The starting design is a 91-residue minibinder that lays two helices against a DUF7832 domain-containing protein from Gammaproteobacteria. All structures here are predicted, and the binding outcomes are computed from them rather than measured.

Target sequence: MNSYASIILGGSDRNVEFLGAYIAWLINARMFVEAIERISGEAITRVRMQSATGADFLATELHGELEASHLTENGRDFTEHYFLSGFYKQDFLKVEFTGENEWLRYAELAPLISAAYRDYQASKKPSLGKKLAKVLKFPGKR

Starting binder sequence: MELSEETRRDIEESVRKLVRAFRRFLREDLAEAGEGADPEEEREIFRENLRGLEAAAEFVAERRYKEEEAREALREEIREAVRELEEAFGR

A model of the two together, with the target as the first chain:
């Protein structure tokens, strides 16, 4: 569980846009660990200001590779659920933007990623039964 | 002009990560094509992944390294890795 992604996405000219948009979302959602926020703060700011892409960030700061250790626990959990599962690819392909500006595509894509994140967070809520068992001090009594 | 030891280690890390990612993606693409893929289909998958590696290497070279000597050193190590990968695959 070390590497999540690389700018090597199969050799297509468009590979860096697929990965770059997701990295930009991670940056905007503050999913990178504090050490990276501090050390690479200028590069993070450039992505937030849309003066550099997420792929640029990955190349300049992380040797072109996104690893689990770069992300917070929350970022790792979501990336494993959403990015590695193929769900992100499905959402990426839903965006029908035909222009050449990747930030205009990002504007349509980011809400889909954020919705997936909210759905994922909702799916992780403890069940009512687990909470009741804890209160009653008899796990599994349900 | 000689590169500092720190820069040389940094370049080696980039090469390791790029080649590791290449091997993973090649393995995944070959598995997706299935056990019945003919040799020409496998060669095409390999070449597509090699093009991806070379493009990614150039992307990293241009963005991570500011000195042309460091960029060329990365390119040279990637060319060496590509030759080795081609020989291993063509066997």
């Amino acid at each position: 569980m070390n590497s999540y992604a690389s700018i090597i996405l199969g050799g297509s000219d468009r590979n860096v846009e697929f990965l770059g948009a997701y990295i930009a979302w991670l940056i905007n959602a503050r999913m990178f660990v504090e050490a990276i926020e501090r050390i690479s703060g200028e590069a993070i700011t450039r992505v937030r200001m849309q003066s550099a892409t997420g792929a640029d960030f990955l190349a300049t700061e992380l040797h072109g590779e996104l690893e689990a250790s770069h992300l917070t626990e929350n970022g790792r959990d979501f990336t494993e659920h959403y990015f590695l599962s193929g769900f992100y690819k499905q959402d990426f392909l839903k965006v029908e933007f035909t222009g050449e500006n990747e930030w205009l595509r990002y504007a349509e894509l980011a809400p889909l990623i954020s919705a997936a994140y909210r759905d994922y967070q909702a799916s992780k809520k403890p069940s009512l039964g687990k909470k009741l068992a804890k209160v009653l001090k008899f796990p599994g009594k349900r | 002009m000689e590169l500092s030891e720190e820069t040389r280690r940094d370049i080696e890390e980039s090469v390791r990560k790029l080649v590791r990612a290449f091997r993973r993606f090649l393995r995944e693409d070959l598995a997706e094509a299935g056990e019945g893929a003919d040799p020409e289909e496998e060669r095409e998958i390999f070449r597509e992944n090699l093009r991806g590696l070379e493009a990614a290497a150039e992307f990293v070279a241009e963005r991570r390294y500011k000195e042309e000597e460091a960029r060329e050193a990365l390119r040279e190590e990637i060319r060496e890795a590509v030759r080795e990968l081609e020989e291993a695959f063509g066997r």

Binder helix 1 meets the target's Ser6, Ile8 and Leu9, as well as a polar patch of His63, Glu65 and Glu67. Helix 2 covers the target's hydrophobic Ile7, Ile8, Val16, Ala55 and Ala59, and ends in arginines that reach target Asp56, Thr60 and His63. Every mutation is in the binder, and each variant is compared with the working design, the best one so far.

## Variant 1: position 49

The mutation p.Asn49Arg is expected to enhance affinity. On helix 2, asparagine only grazes target Gly10, whereas arginine hydrogen-bonds to the backbone of target Ile8, probably thanks to its longer reach. Although binder Leu18 loses its packing against Ile8, this becomes the working design.

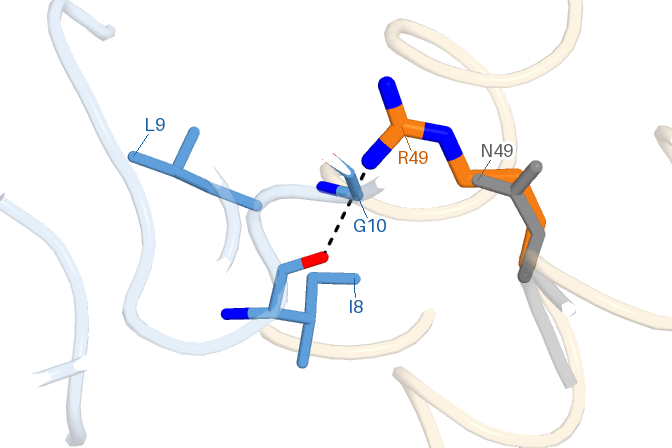
Close-up of p.Asn49Arg, with the old side chain gray, the new one orange, and target Ile8, Leu9 and Gly10 blue. Only one of the repeated predictions is pictured each time, with dashes for its possible hydrogen bonds; a bond that most other predictions lack is treated as absent in the text.

## Variant 2: positions 14, 25 and 64

Together, p.Ser14Thr, p.Phe25Trp and p.Arg64Phe underperform severely in silico. Beforehand, binder Ser14 and Arg64 hydrogen-bond to target His63, and binder Phe25 rests against target Ile8 and Leu9. The variant cannot be placed reliably. Phenylalanine cannot supply arginine's hydrogen bonds, but no single mutation can be blamed, and all are dropped.

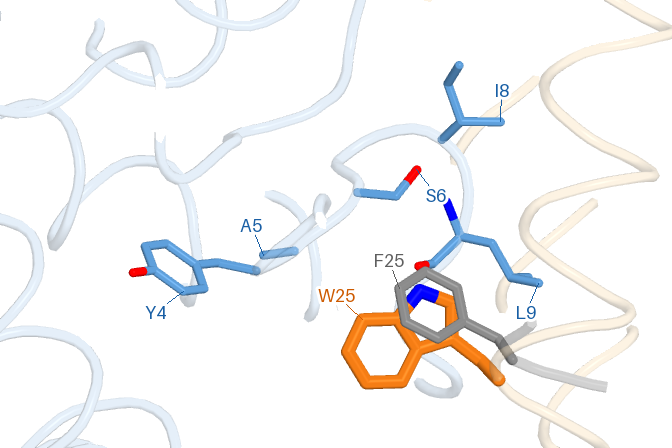
The p.Phe25Trp site with target Tyr4, Ser6, Ile8 and Leu9.

## Variant 3: position 59

Reduced affinity is predicted for p.Phe59Leu. On helix 2, phenylalanine spans target Ile7, Val16, Ala55 and Ala59, while leucine reaches only Ile7 and Ala59. Binder Arg63 also stops packing against target Asp56. The smaller side chain seems to underfill this hydrophobic patch, so phenylalanine stays.

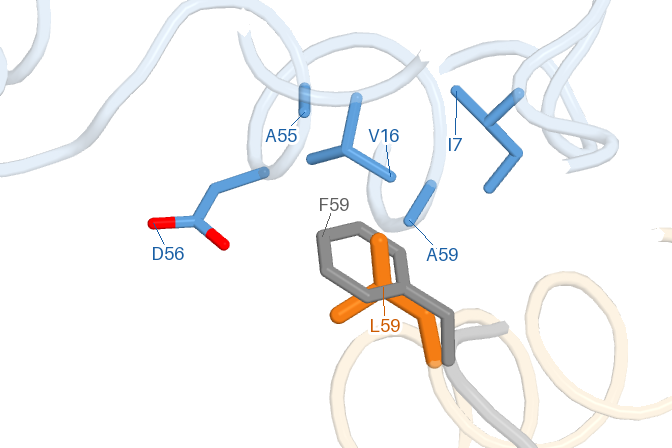
The p.Phe59Leu site among target Ile7, Val16, Ala55, Asp56 and Ala59.

## Variant 4: position 51

With p.Arg51Gln, expected affinity is essentially unchanged. Neither side chain at this helix 2 position touches the target consistently, and the mutation is not kept. Binder Arg49 loses its hydrogen bond to target Ile8 at no evident cost, a caution against resting an explanation on a single modelled bond.

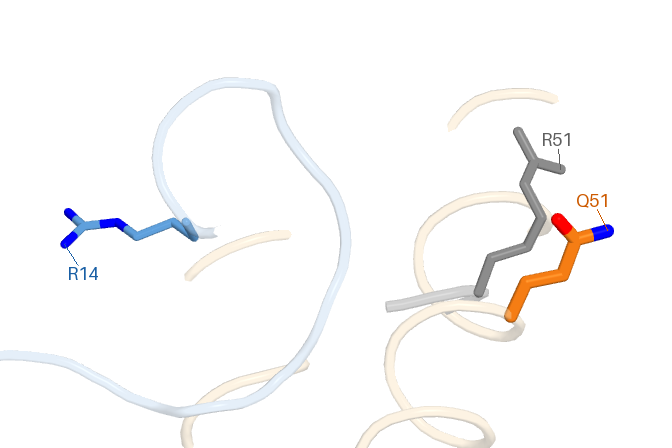
The p.Arg51Gln site with target Arg14.

## Variant 5: position 49

The p.Arg49Gln variant underperforms in silico. Glutamine lies against target Gly10 and lacks arginine's hydrogen bond to the target Ile8 backbone. Like the original asparagine, it is shorter and neutral, suggesting that reach or charge matters here. Arginine remains.

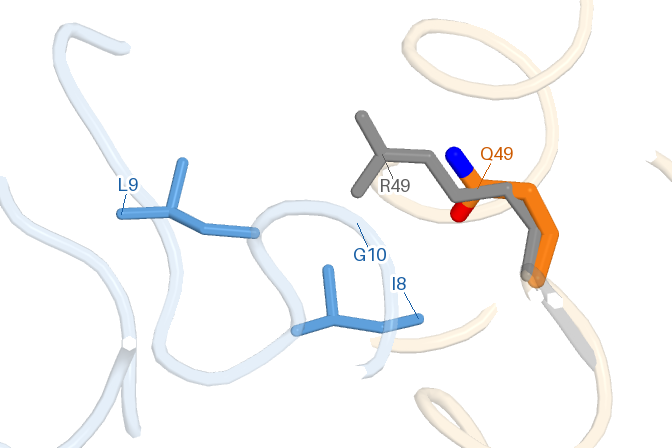
The p.Arg49Gln site beside target Ile8, Leu9 and Gly10.

## Variant 6: position 56

Introducing p.Ala56Ile is expected to reduce affinity sharply. Both side chains pack from helix 2 onto target Ile7 and Ile8, and binder Glu48 gains contact with target Gly11, so the contacts alone do not explain the drop. A bulky, branched residue may keep the helix from seating closely. Alanine is retained.

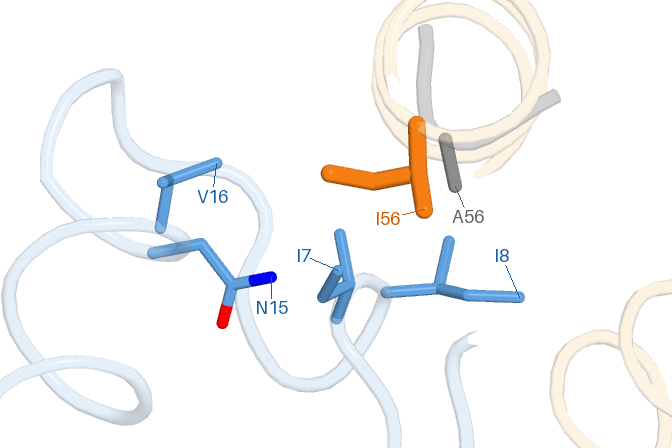
The p.Ala56Ile site with target Ile7, Ile8, Asn15 and Val16.

## Variant 7: positions 17, 22 and 59

Combining p.Lys17Trp, p.Phe22Ser and p.Phe59Tyr greatly reduces predicted affinity. Tryptophan keeps lysine's packing on target His63 and Glu65 but forfeits the salt bridge to Glu67. Binder position 22 only brushes target Ile8 either way, while tyrosine preserves the ring contacts and adds a hydrogen bond to target Asp56.

Nearby, target Leu9 trades binder Phe25 for binder Gly52 and Ala55, and binder Arg49 loses its backbone bond. The missing salt bridge may contribute, but the effects cannot be separated. None of these mutations is kept.

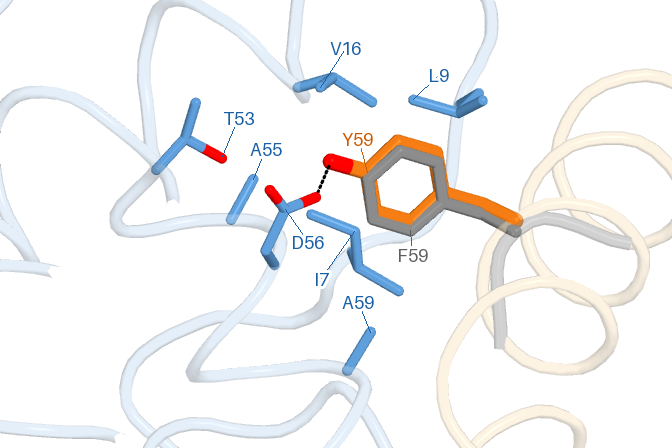
The p.Phe59Tyr site with target residues including Ile7, Val16, Asp56 and Ala59.

## Variant 8: position 21

In silico, p.Ala21Asp underperforms by a wide margin. The helix 1 alanine sits against target Ile8; aspartate instead hydrogen-bonds to target Ser6 and brings its negative charge close to target Glu65. Binder Arg49 also loses its bond to Ile8. Repulsion plausibly outweighs the new hydrogen bond, and alanine stays.

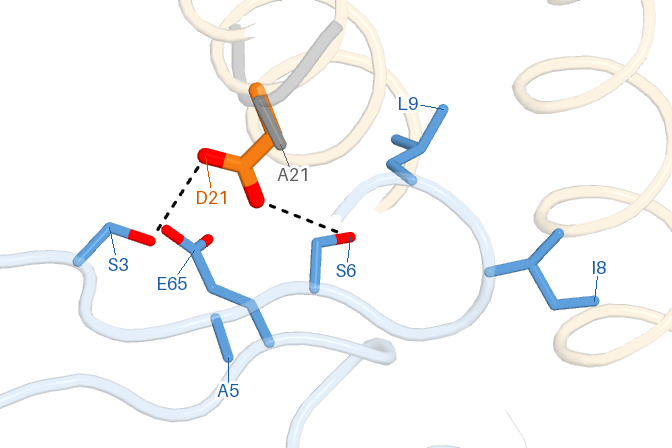
The p.Ala21Asp site near target Ser6, Ile8 and Glu65.

## Variant 9: position 10

A large reduction in affinity is predicted for p.Asp10Glu. The helix 1 aspartate only skims target His63, yet with glutamate the binder has no dependable placement. The charge is the same, and so faint a contact does not explain the result. The mutation is discarded.

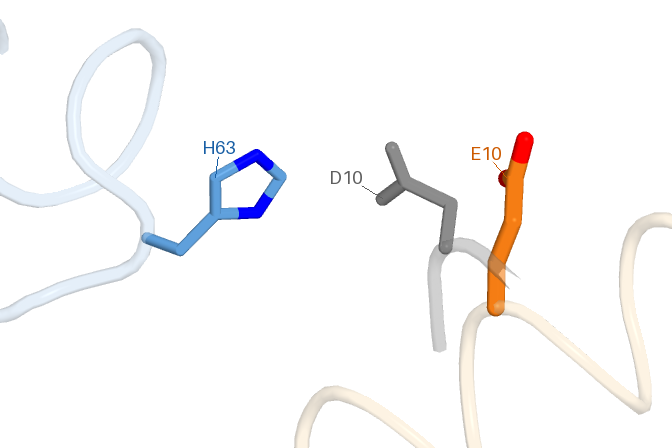
The p.Asp10Glu site with target His63.

## Variant 10: position 65

The p.Tyr65Lys variant underperforms heavily in silico. The tyrosine, in the loop after helix 2, hardly meets target His63, and with lysine the binding arrangement becomes uncertain. The ring might support the binder's own fold, though the contacts cannot establish this. The working design stands.

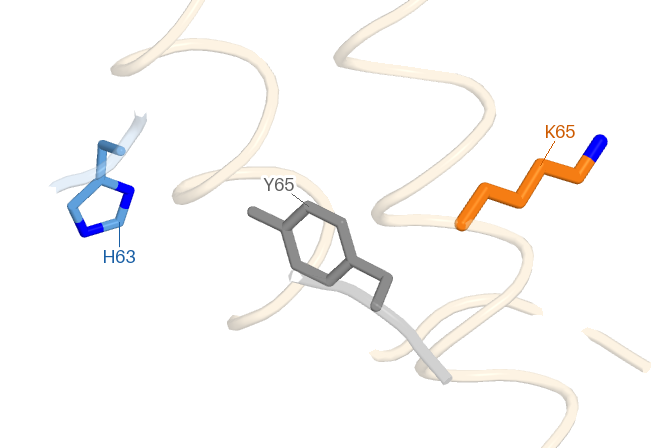
The p.Tyr65Lys variant laid onto the earlier design's pose, with target His63.

## Variant 11: positions 48, 51 and 55

Jointly, p.Glu48Asp, p.Arg51Glu and p.Ala55Phe are expected to enhance affinity. None of the old helix 2 residues engages the target steadily. Now aspartate lightly touches target Ser12 and Arg14, glutamate forms a salt bridge with that arginine, and phenylalanine covers target Gly11. Complementary charge and added surface could both help, though neither is isolated. All three mutations enter the working design.

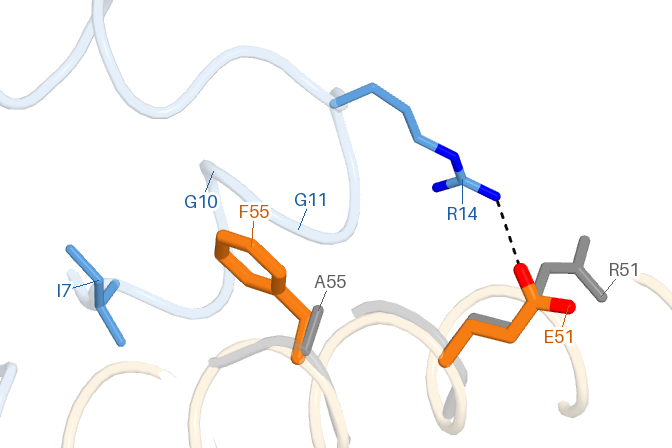
The p.Ala55Phe and p.Arg51Glu sites with target Ile7, Gly10, Gly11 and Arg14.

## Variant 12: positions 55, 59 and 64

The set p.Phe55Met, p.Phe59Trp and p.Arg64Tyr is expected to reduce affinity drastically. It replaces the rings resting on target Gly11 and the Ile7 patch, plus the arginine that hydrogen-bonds to target His63 and the backbone of Thr60 and Glu61. No trustworthy pose emerges, leaving the cause unresolved, and the set is rejected.

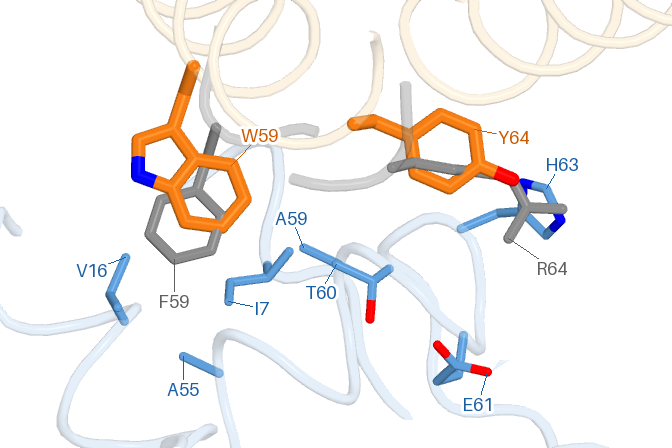
The p.Phe59Trp and p.Arg64Tyr sites with target residues including Ile7, Val16, Thr60 and His63.

## Variant 13: position 10

With p.Asp10Met, the binder underperforms greatly in silico. Methionine gives up aspartate's faint touch on target His63. Further along helix 1, binder Lys17 and Arg20 lose their salt bridges to the target's Glu65 and Glu67 patch, although binder Arg24 picks up Glu65 and binder Phe59 reaches target Leu58. Since glutamate also fares poorly, aspartate may help position the helix indirectly. It stays.

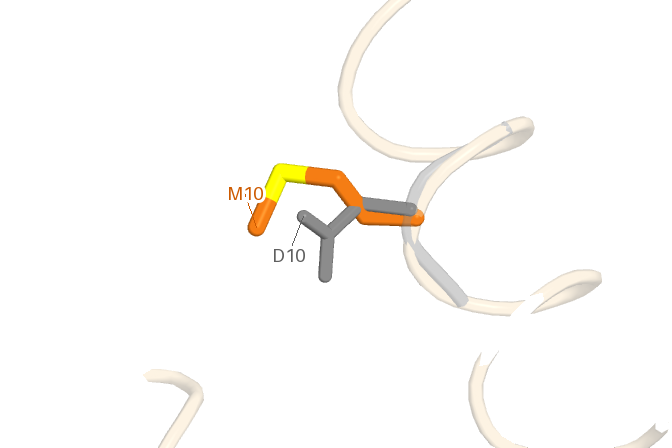
The p.Asp10Met site, with the old binder laid onto the new pose and no target residue near enough to draw.

## Variant 14: position 56

Predicted affinity falls steeply with p.Ala56Leu. Leucine keeps alanine's contacts with target Ile7 and Ile8, and binder Asp48 gains a backbone hydrogen bond to target Arg14, but binder Arg63 loses packing on target Asp56 and Thr60. Taken with the isoleucine result, this suggests little room for bulk, branched near the backbone or otherwise. Alanine remains.

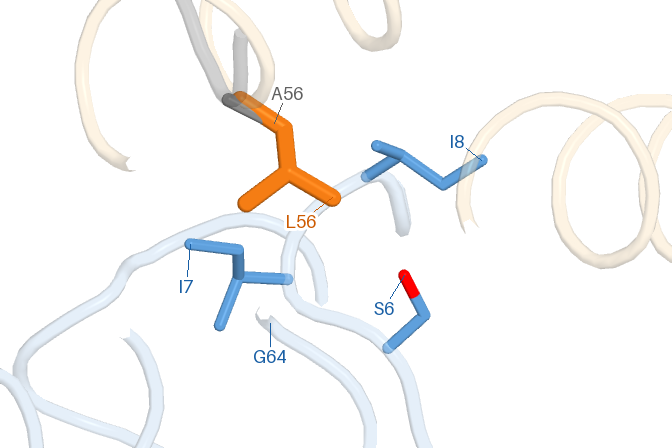
The p.Ala56Leu site with target Ser6, Ile7, Ile8 and Gly64.

## Variant 15: position 63

The mutation p.Arg63Met is expected to reduce affinity greatly. Near the end of helix 2, methionine still lies across target Asp56, Ala59 and Thr60, but cannot form arginine's salt bridge with Asp56. Binder Phe59 also loses contact with target Val16. Packing apparently cannot substitute for the charge pair, so arginine is kept.

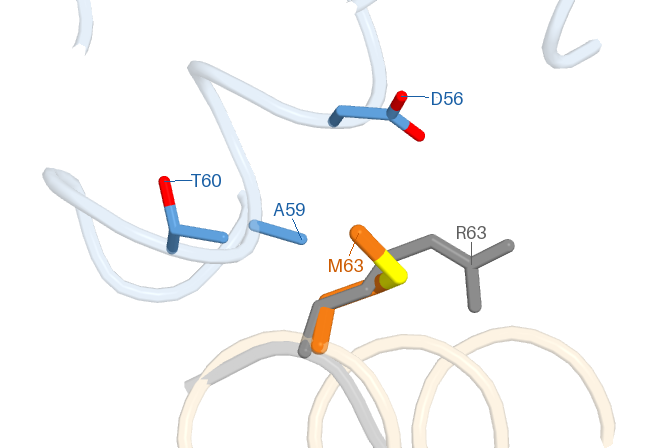
The p.Arg63Met site with target Asp56, Ala59 and Thr60.

## Variant 16: position 25

The p.Phe25Tyr variant outperforms the working design in silico and replaces it. On helix 1, tyrosine preserves phenylalanine's packing against target Ile8 and Leu9, while also touching target Ser6 and hydrogen-bonding to its backbone. The hydroxyl likely adds a polar anchor without sacrificing the ring's fit.

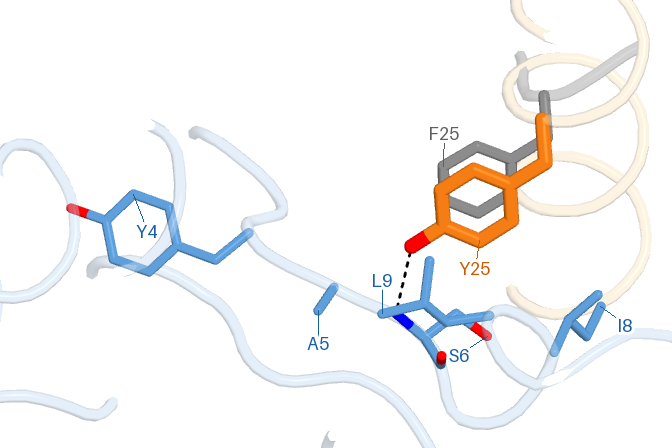
The p.Phe25Tyr site with target Tyr4, Ser6, Ile8 and Leu9.

## Variant 17: position 13

Expected affinity holds about level with p.Glu13Leu. Leucine leans from helix 1 onto target His63 as glutamate does, so extra hydrophobicity seems to offer little. It is not adopted.

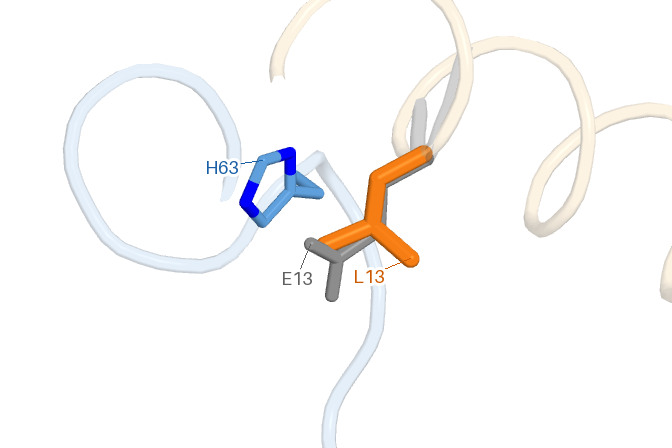
The p.Glu13Leu site beside target His63.

## Variant 18: position 13

In silico, p.Glu13Arg performs on a par with the working design. Contact with target His63 persists, and binder Lys17 gains a salt bridge to target Glu65 without clear benefit. The position appears indifferent to charge, and glutamate stays.

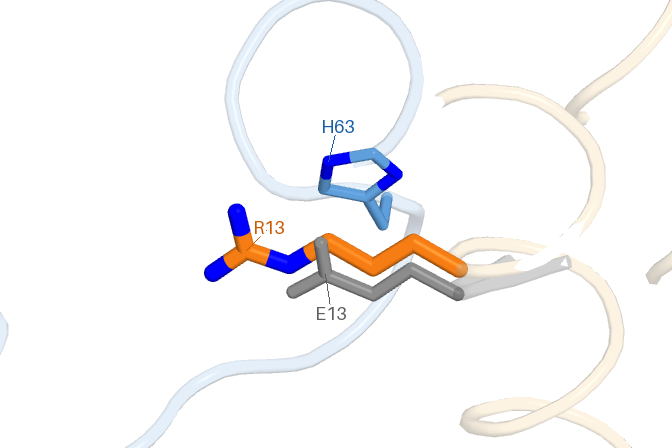
The p.Glu13Arg site beside target His63.

## Variant 19: position 21

The mutation p.Ala21Pro is expected to reduce affinity. Alanine now only grazes target Ser6 and Ile8, and proline packs against both. However, binder Leu18 loses target Ile8, and binder Arg63 and Arg64 lose packing on target Thr60. Lacking a backbone amide hydrogen, proline may distort helix 1. It is not kept.

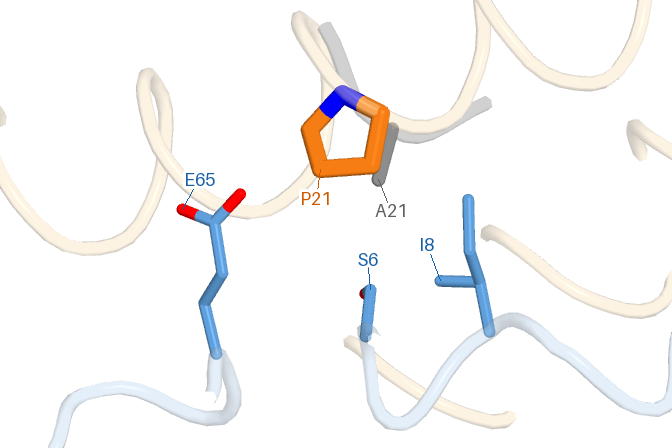
The p.Ala21Pro site with target Ser6, Ile8 and Glu65.

## The final design

The best design overall is variant 16, carrying p.Phe25Tyr, p.Glu48Asp, p.Asn49Arg, p.Arg51Glu and p.Ala55Phe. It far outperforms the start in silico, and its interface is confidently predicted. In this model, binder Glu51 rests on target Ser12 and binder Phe55 on target Arg14 and Val16, so the salt bridge of variant 11 is not a constant feature.

Final binder sequence: MELSEETRRDIEESVRKLVRAFRRYLREDLAEAGEGADPEEEREIFRDRLEGLEFAAEFVAERRYKEEEAREALREEIREAVRELEEAFGR

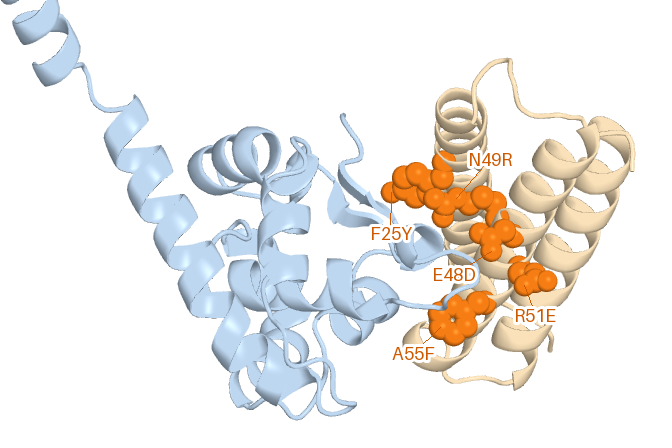
The final complex, with the target pale blue, the binder pale orange, and side chains that differ from the start as orange spheres.

## What this target wants

The predictions favor a binder that covers the target's hydrophobic surface around Ile7 and Ile8 with phenylalanine at binder position 59 and small alanines at 21 and 56. They also favor hydrogen bonds to the target's backbone: binder Tyr25 reaches target Ser6, and binder Arg49 reaches target Ile8 and Leu9. Binder Asp48, Glu51 and Phe55 help as a group near target Ser12 and Arg14.

Among charge pairs, binder Arg63 with target Asp56 has the clearest support. Binder Lys17 pairs with target Glu67, and binder Ser14 and Arg64 hold target His63, though these were changed only in combinations. Binder position 13 tolerates each side chain tried.

On the binder, the predictions disfavor bulk at 56, aspartate or proline at 21, leucine at 59, neutral replacements at 49 or 63, and the substitutions tried at Asp10 and Tyr65, even though those residues scarcely meet the target.